Scientist: The starting design is a 65-residue minibinder against the bacterial UPF0311 protein PG2T_14665.

Target: MHLTALMRFNVDVAAPIEVGPTPTGQRMVANITGGAFDGERLKGRIHASGADWILVDQGGMGRVDVRIVLETDDGANIYVTYGGFLEMSARFGQAIASRGETRFGELYLITQLRFETGDARYQWLNHTLAVGEGRVVPGGIEYQVYELTPA

Starting design: NREEIALLFARAALRALLWVYGTRIRDARARGEEPDPENVRGYEQTQEQLADVNEAIREVREAQQ

Folding the sequences together gives this model.
């Protein structure tokens, strides 16, 4: 099985809604206000719709849970669901506090992604399994996404 | 305004991290144990980082006036 580069993307978010500590962990919600994606076969912007329903558990693992809609430069809409894990570490804290950046692989921030679209030009996404790797950048998180392809 | 939103997100993330360290420390003490020094250090570092982020938020808001 190979990882084949699919796209890089950044989401823009509103100020987080802090639900605070609950019996399951520290909950916050980050509403999506925009963003962009870029790859060889996928390029465009992110609709101001959706959110990340973030939960940080007591063991220090952050769980991302996101729904967004991509709009390609040629006008297709692609629904994306993605979720995964961010380890809440001292390195993550340092990068966020300094508004700095990390390298891919420096943090444990790994996601899985699925796609849905009715646009014939992108129908191949409907049966694509993908994984993502995230890094802290100034102003947010950047993801590099790979589709899983047969060897 | 994007700078302020990034700082508010950092503050939320650091509050969550502080909660993680604080929970670990309280759980150890509830068991009658000394907390792991890494969690105590992490808690203190996160407090300092929150103070810096709160100051940065104040500065960004004042610069917008």
């Amino acid at each position: 099985m190979h990882l084949t580069a699919l796209m890089r993307f950044n989401v823009d978010v509103a100020a987080p809604i802090e639900v605070g500590p609950t019996p399951t962990g520290q909950r916050m919600v980050a509403n999506i206000t925009g963003g962009a994606f870029d790859g060889e076969r996928l390029k465009g912007r992110i609709h101001a719709s959706g959110a990340d329903w973030i939960l940080v558990d007591q063991g220090g693992m952050g769980r991302v849970d996101v729904r967004i809609v991509l709009e390609t430069d040629d006008g297709a809409n692609i629904y994306v669901t993605y979720g995964g894990f961010l380890e809440m570490s001292a390195r993550f804290g340092q990068a966020i506090a300094s508004r700095g950046e990390t390298r891919f692989g420096e943090l444990y921030l790994i996601t899985q992604l699925r796609f849905e679209t009715g646009d014939a030009r992108y129908q191949w996404l409907n049966h694509t399994l993908a994984v993502g790797e995230g890094r802290v950048v100034p102003g947010g998180i950047e993801y590099q996404v790979y589709e899983l392809t047969p060897a | 305004n994007r700078e302020e939103i990034a700082l508010l997100f950092a503050r939320a993330a650091l509050r969550a991290l502080l909660w993680v360290y604080g929970t670990r420390i309280r759980d150890a003490r509830a068991r009658g144990e000394e907390p792991d020094p890494e969690n105590v250090r992490g808690y203190e570092q996160t407090q300092e980082q929150l103070a810096d982020v709160n100051e940065a938020i104040r500065e960004v808001r004042e610069a917008q006036q």

How does it sit?

Colleague: Every structure and effect here comes from computer prediction, and none is measured. The binder's first helix lies across strands, loops and a helix of the target. Binder F9, A10, A13, L14, L17 and W19 make nonpolar contacts, while binder R2, E3 and R15 form salt bridges with target D12, R99 and E18, respectively. From the binder's second helix, Q49 and V53 reach target A97.

Scientist: The first round is W19S/Q49H. The tryptophan lies against target P21, G25, Q26, D57 and Q58, and the glutamine against target A97. Would I regret ordering this pair?

Colleague: Not really; predicted binding is about unchanged. The serine keeps only target Q26, now with a hydrogen bond, and the histidine meets target A90 and Q94. These new contacts may offset the lost ring. The starting design remains the current lead.

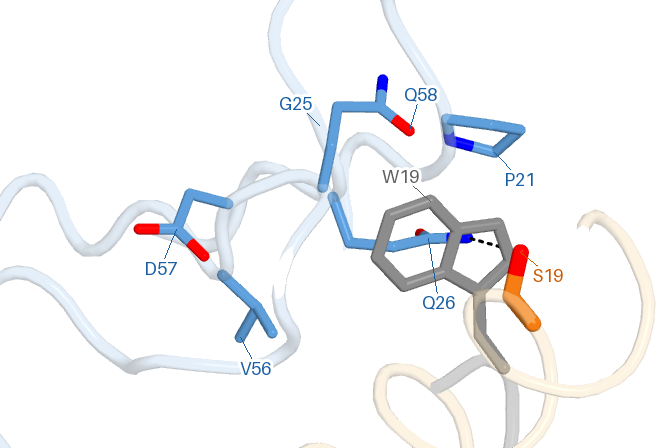
W19S near target G25, Q26, D57 and Q58, with the old side chain gray, the new one orange and target residues blue. Here and below, any dashes link polar atoms that lie close in one sampled model; a bond that most other predictions lack is treated as absent in the text.

Scientist: Take R2K/I5T. The arginine pairs with target D12, and the isoleucine touches target A14. Would that count as affinity-maturing?

Colleague: No, predicted affinity stays flat, so the pair is set aside. The lysine only grazes target D12, and the threonine still meets target A14. That salt bridge seems to contribute little.

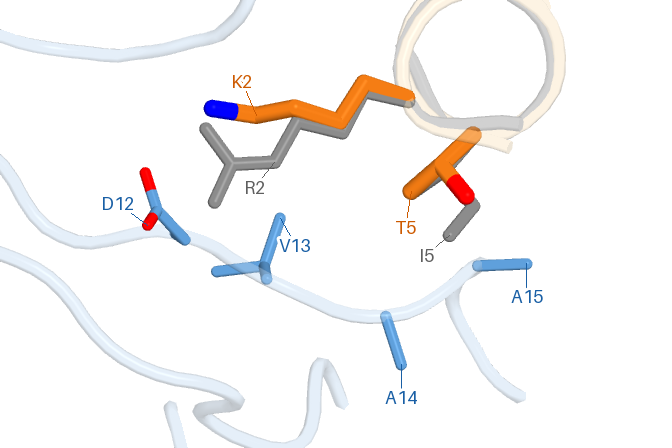
R2K and I5T with target D12, V13, A14 and A15.

Scientist: Q49N shortens the glutamine resting on target A97. Should I worry about binding?

Colleague: No, it seems to leave modelled binding alone. Asparagine offers the same amide on a shorter arm and still reaches target A97. The current lead stands.

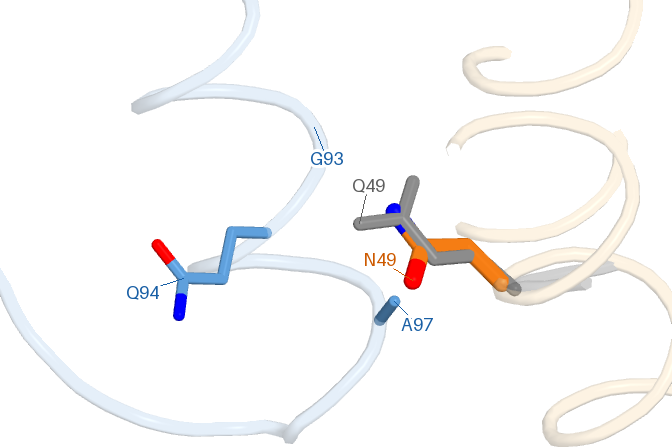
Q49N with target G93, Q94 and A97.

Scientist: How is binding affected by Y21H? The tyrosine just brushes target S89 and A90.

Colleague: Hardly at all, in the prediction. The histidine finds no lasting partner, though there was little contact to lose. Elsewhere, binder R2 picks up target P138 and G139, while binder E3 loses its salt bridge. The tyrosine stays.

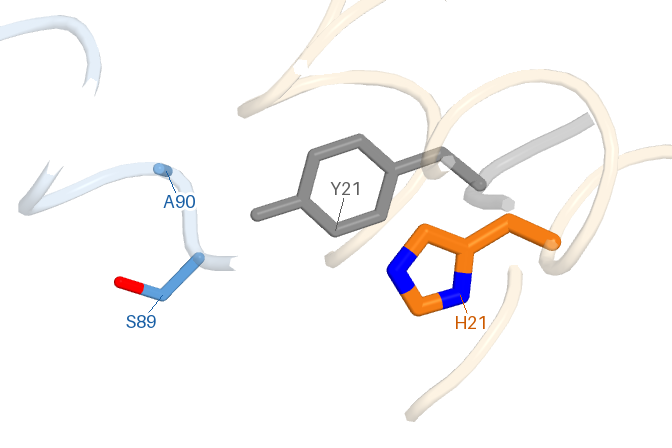
Y21H with target S89 and A90.

Scientist: A13F replaces an alanine touching target F92. Tell me whether that binds better or worse than the current lead.

Colleague: Better, by the prediction. The phenylalanine reaches target M28, I54, M88 and I96 as well as F92. Those side chains form a hydrophobic pocket that a methyl group probably left underfilled, and burying a ring there would shield them from water. This becomes the current lead.

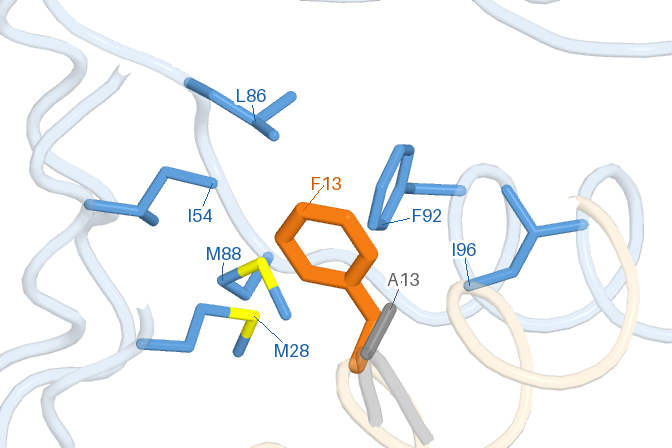
A13F among target M28, I54, L86, M88, F92 and I96.

Scientist: R15H changes the arginine that forms a salt bridge with target E18. Is that an order I'd regret?

Colleague: Not really; computed binding is much the same. The histidine hydrogen-bonds to target E18, so a full positive charge appears unnecessary here. The arginine is retained.

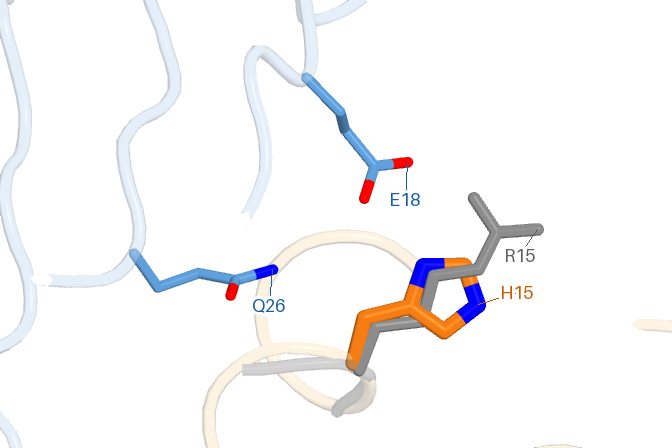
R15H with target E18 and Q26.

Scientist: Would A12L/V53Y mature affinity? The alanine nestles against target P16, E18 and M28, and the valine against target A97.

Colleague: No, it sharply erodes predicted affinity and is dropped. Both larger residues keep the same partners, but binder F13 loses target I54, and binder E3 and L7 lose target R99. Extra bulk may prop the helix away from the surface, though either substitution could be responsible.

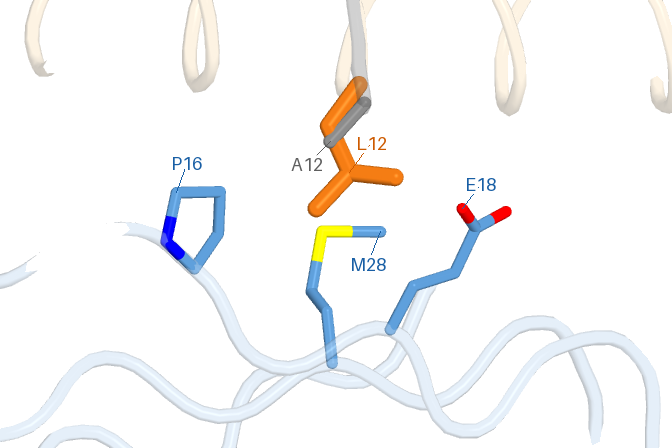
A12L with target P16, E18 and M28.

Scientist: L7A/R15Q replaces the leucine against target R99 and the arginine paired with target E18. Should I fear for binding?

Colleague: No, predicted binding holds about level. The alanine falls out of contact, and the glutamine scarcely reaches target E18. Both original contacts look dispensable, perhaps because water competes well for such charged partners. The current lead is unchanged.

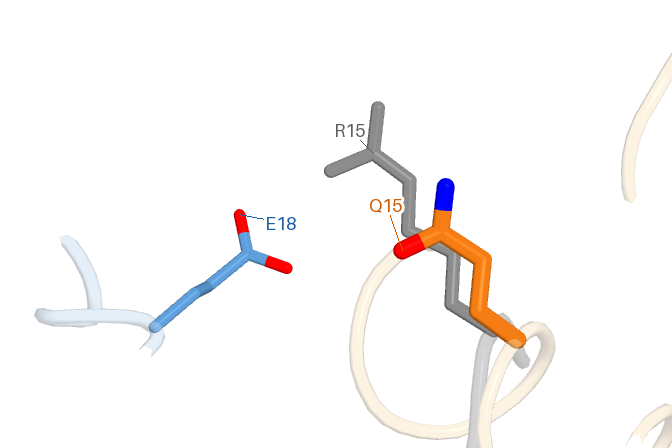
R15Q with target E18.

Scientist: What does A12V/Y21V do to binding? That alanine sits by target P16, E18 and M28, and the tyrosine skims target A90.

Colleague: It lowers predicted binding, so neither is kept. Binder V12 has the alanine's neighbors, and binder V21 has no stable contact. Crowding at position 12 is plausible, but valine also favors helices less than alanine does, and the two substitutions can't be separated.

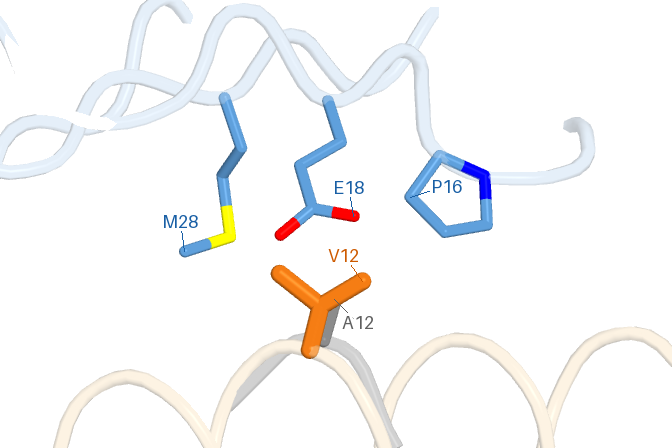
A12V with target P16, E18 and M28.

Scientist: Is R2K alone, at the salt bridge to target D12, better or worse than the current lead?

Colleague: Neither; modelled binding looks about equal. This time the lysine maintains the bridge, so either positive side chain seems adequate. The arginine stays.

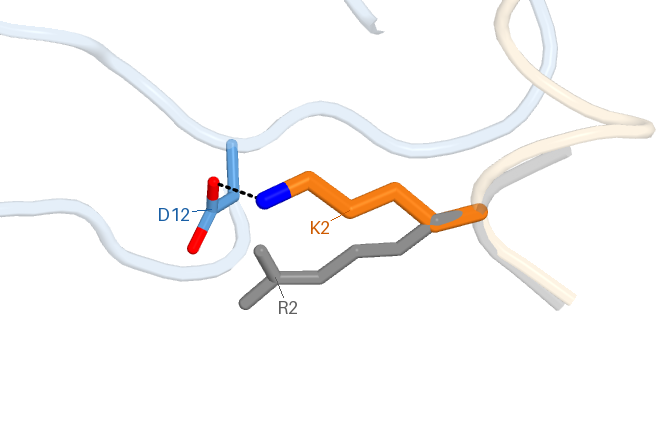
R2K with target D12.

Scientist: In L17F/R24S, the leucine touches target M88, and the arginine hydrogen-bonds to the backbone of target G59. Would I regret ordering it?

Colleague: No, it improves predicted binding, and both substitutions join the current lead. The phenylalanine spreads across target M88, S89, F92 and G93, and binder F13 gains target L86. The serine has no persistent contact. Broader nonpolar coverage is a likely reason, but removing the arginine could also contribute.

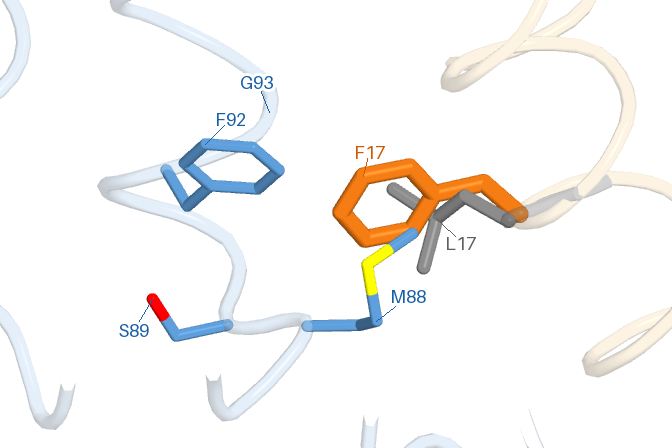
L17F with target M88, S89, F92 and G93.

Scientist: Is F17M/G42I affinity-maturing? That phenylalanine covers target M88, S89, F92 and G93, while the glycine, in the binder's second helix, has no regular contact.

Colleague: Yes, predicted affinity rises, and this is now the current lead. The methionine keeps target M88 and G93, the isoleucine reaches target A90, and binder Y21 gains a hydrogen bond to the backbone of target M88. Flexible methionine may let its neighbors settle, and replacing glycine may steady the helix while adding contact. Neither can take the credit alone.

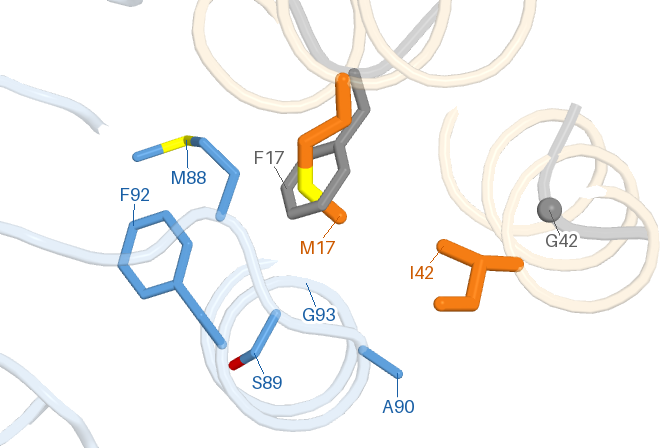
F17M and G42I with target M88, S89, A90, F92 and G93.

Scientist: R2K/W19S changes the arginine paired with target D12 and the tryptophan lying over target G25, Q26, D57 and Q58. Should I be worried?

Colleague: Yes, binding is predicted to worsen, and the pair is discarded. The lysine keeps its bridge, but the serine loses hold of the target, and binder T23 loses target Q58. Since R2K alone was neutral earlier, suspicion falls on W19S. When it was tolerated in the first round, the serine made a hydrogen bond and came with Q49H, so its cost seems to depend on context.

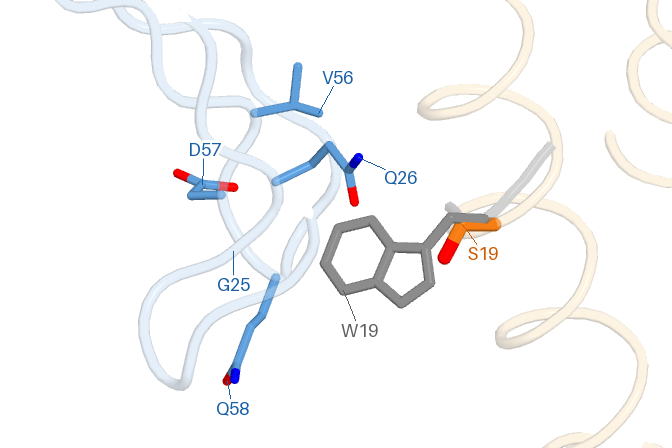
W19S with target G25, Q26, V56, D57 and Q58.

Scientist: How does binding respond to I42W, where the isoleucine meets target A90?

Colleague: Negatively, in the prediction. The tryptophan still touches only target A90, and binder Y21 loses its hydrogen bond to target M88. The large ring probably disturbs that arrangement without finding a new partner. Isoleucine is retained.

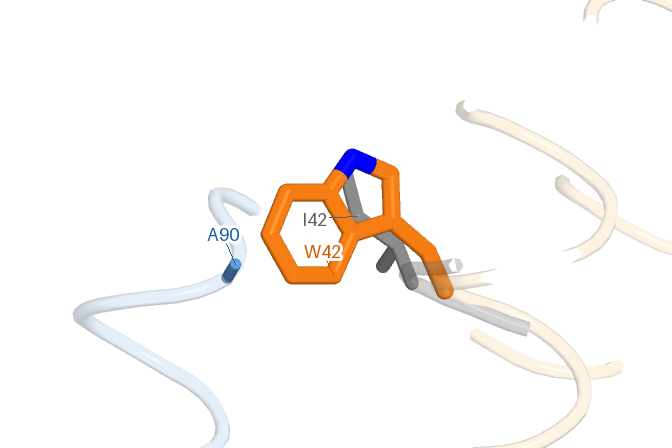
I42W with target A90.

Scientist: A6L replaces an alanine just within reach of target G139. Better or worse than the current lead?

Colleague: Neither; predicted binding is about equal. The leucine settles against target G139, but a loop glycine offers little nonpolar surface to bury, which may explain it. The alanine stays.

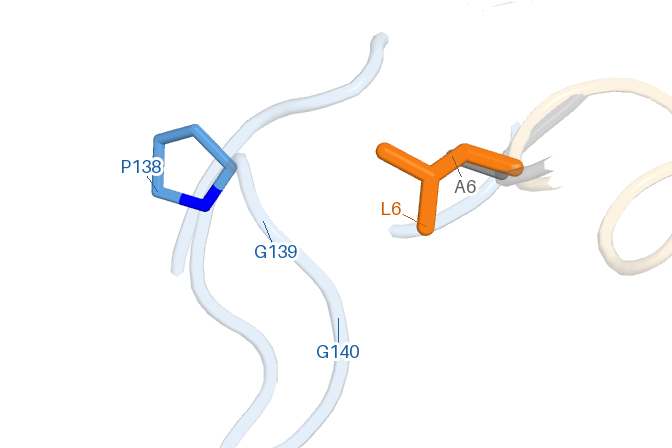
A6L with target P138, G139 and G140.

Scientist: Would I regret ordering A10M? The alanine rests against target I96.

Colleague: Probably; predicted binding gets much worse, so it isn't adopted. The methionine touches target I96 and nothing new. The contacts alone don't explain so large a drop, but the binder and target helices may approach too closely here for a long side chain.

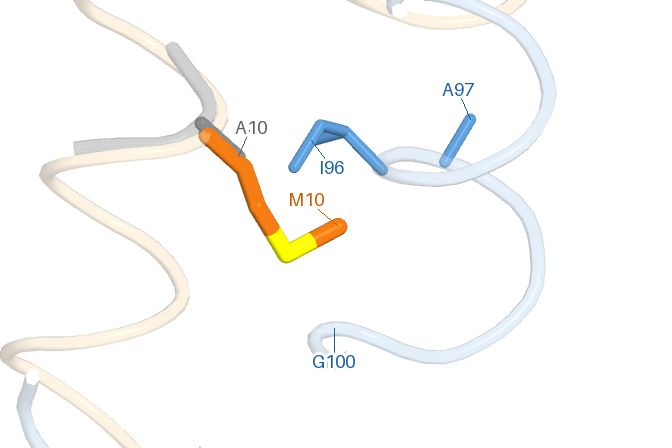
A10M with target I96, A97 and G100.

Scientist: Would F13W mature affinity? The phenylalanine occupies the pocket of target M28, I54, M88, F92 and I96.

Colleague: No, computed affinity falls. The tryptophan gains target L86 and G93 and a hydrogen bond to the backbone of target S89, but leaves target M28 and I54. The whole binder shifts, and its E3 and L7 lose target R99. The pocket seems to suit phenylalanine, with alanine too small and tryptophan too large. The current lead stands.

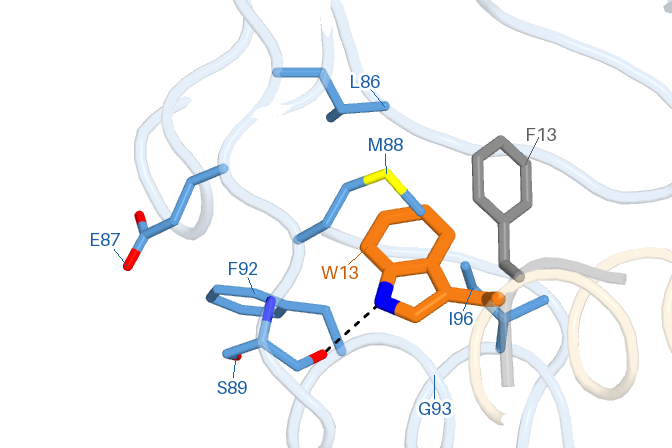
F13W among target L86, M88, S89, F92, G93 and I96.

Scientist: A12W/I42V changes the alanine by target P16, E18 and M28 and the isoleucine on target A90. Should that worry me?

Colleague: Yes, modelled binding weakens, and the pair is left out. The valine keeps target A90. The tryptophan contacts target E18, M28, I54 and V56, while binder F13 loses target M28 and I54, suggesting that the two rings compete for space. Every enlargement at position 12 has fared poorly, though always alongside another substitution.

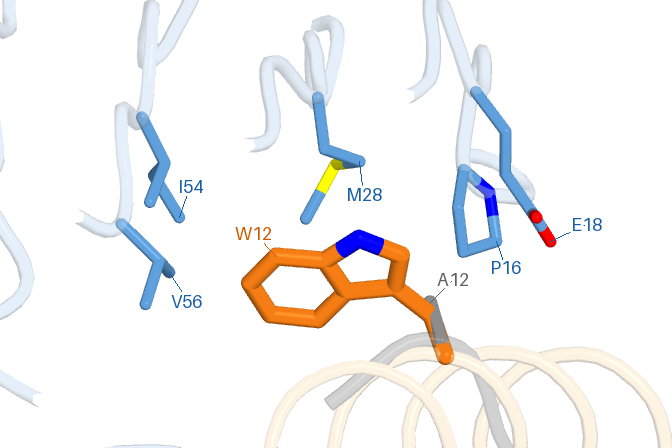
A12W with target P16, E18, M28, I54 and V56.

Scientist: How is binding affected by M17Q? The methionine lies against target M88 and G93.

Colleague: Very negatively, according to the prediction. The glutamine makes only glancing contact with target M88, S89, A90 and G93. It is close to methionine in size, so polarity is the likely problem: an amide is costly to bury without hydrogen-bond partners. Leucine, phenylalanine and methionine all sit more closely against this patch. Methionine stays.

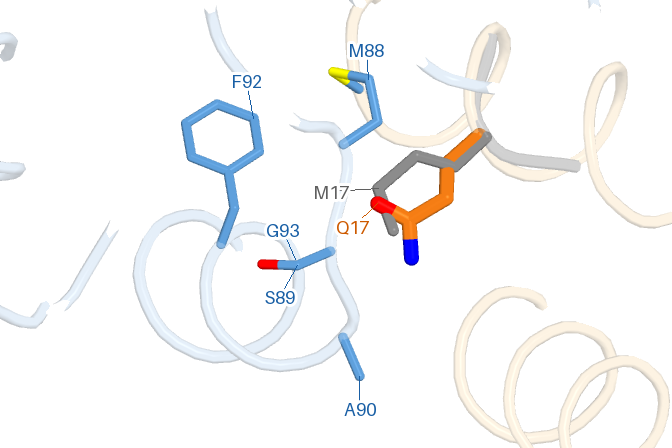
M17Q with target M88, S89, A90, F92 and G93.

Scientist: Which design comes out best overall?

Colleague: The one carrying A13F/L17M/R24S/G42I. It is predicted to bind far better than the start, and its interface is modelled with confidence.

Final design: NREEIALLFARAFLRAMLWVYGTSIRDARARGEEPDPENVRIYEQTQEQLADVNEAIREVREAQQ

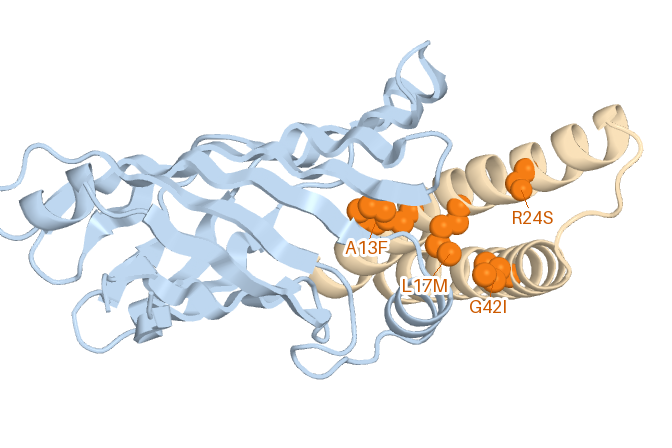
The whole final complex, with the target pale blue, the binder pale orange and the side chains that differ from the start as orange spheres.

Scientist: So what does this target want from a binder?

Colleague: The predictions favor a helix with a well-fitted hydrophobic face. Binder position 13 wants phenylalanine in the pocket of target M28, I54, M88, F92 and I96. Position 17 wants a nonpolar side chain such as methionine against target M88 and G93. The best design also has binder I42 on target A90, Y21 bonded to the backbone of target M88, and W19 over target Q26 and Q58. Binder F9 lies by target V13 and P16, though it was never varied.

Binder positions 10 and probably 12 should stay as small as alanine. The salt bridges from binder positions 2 and 15 look negotiable, as do the contacts at 6, 7 and 49. The predictions argue against glutamine at 17, tryptophan at 13 or 42, and extra bulk where the helix already lies close to the target.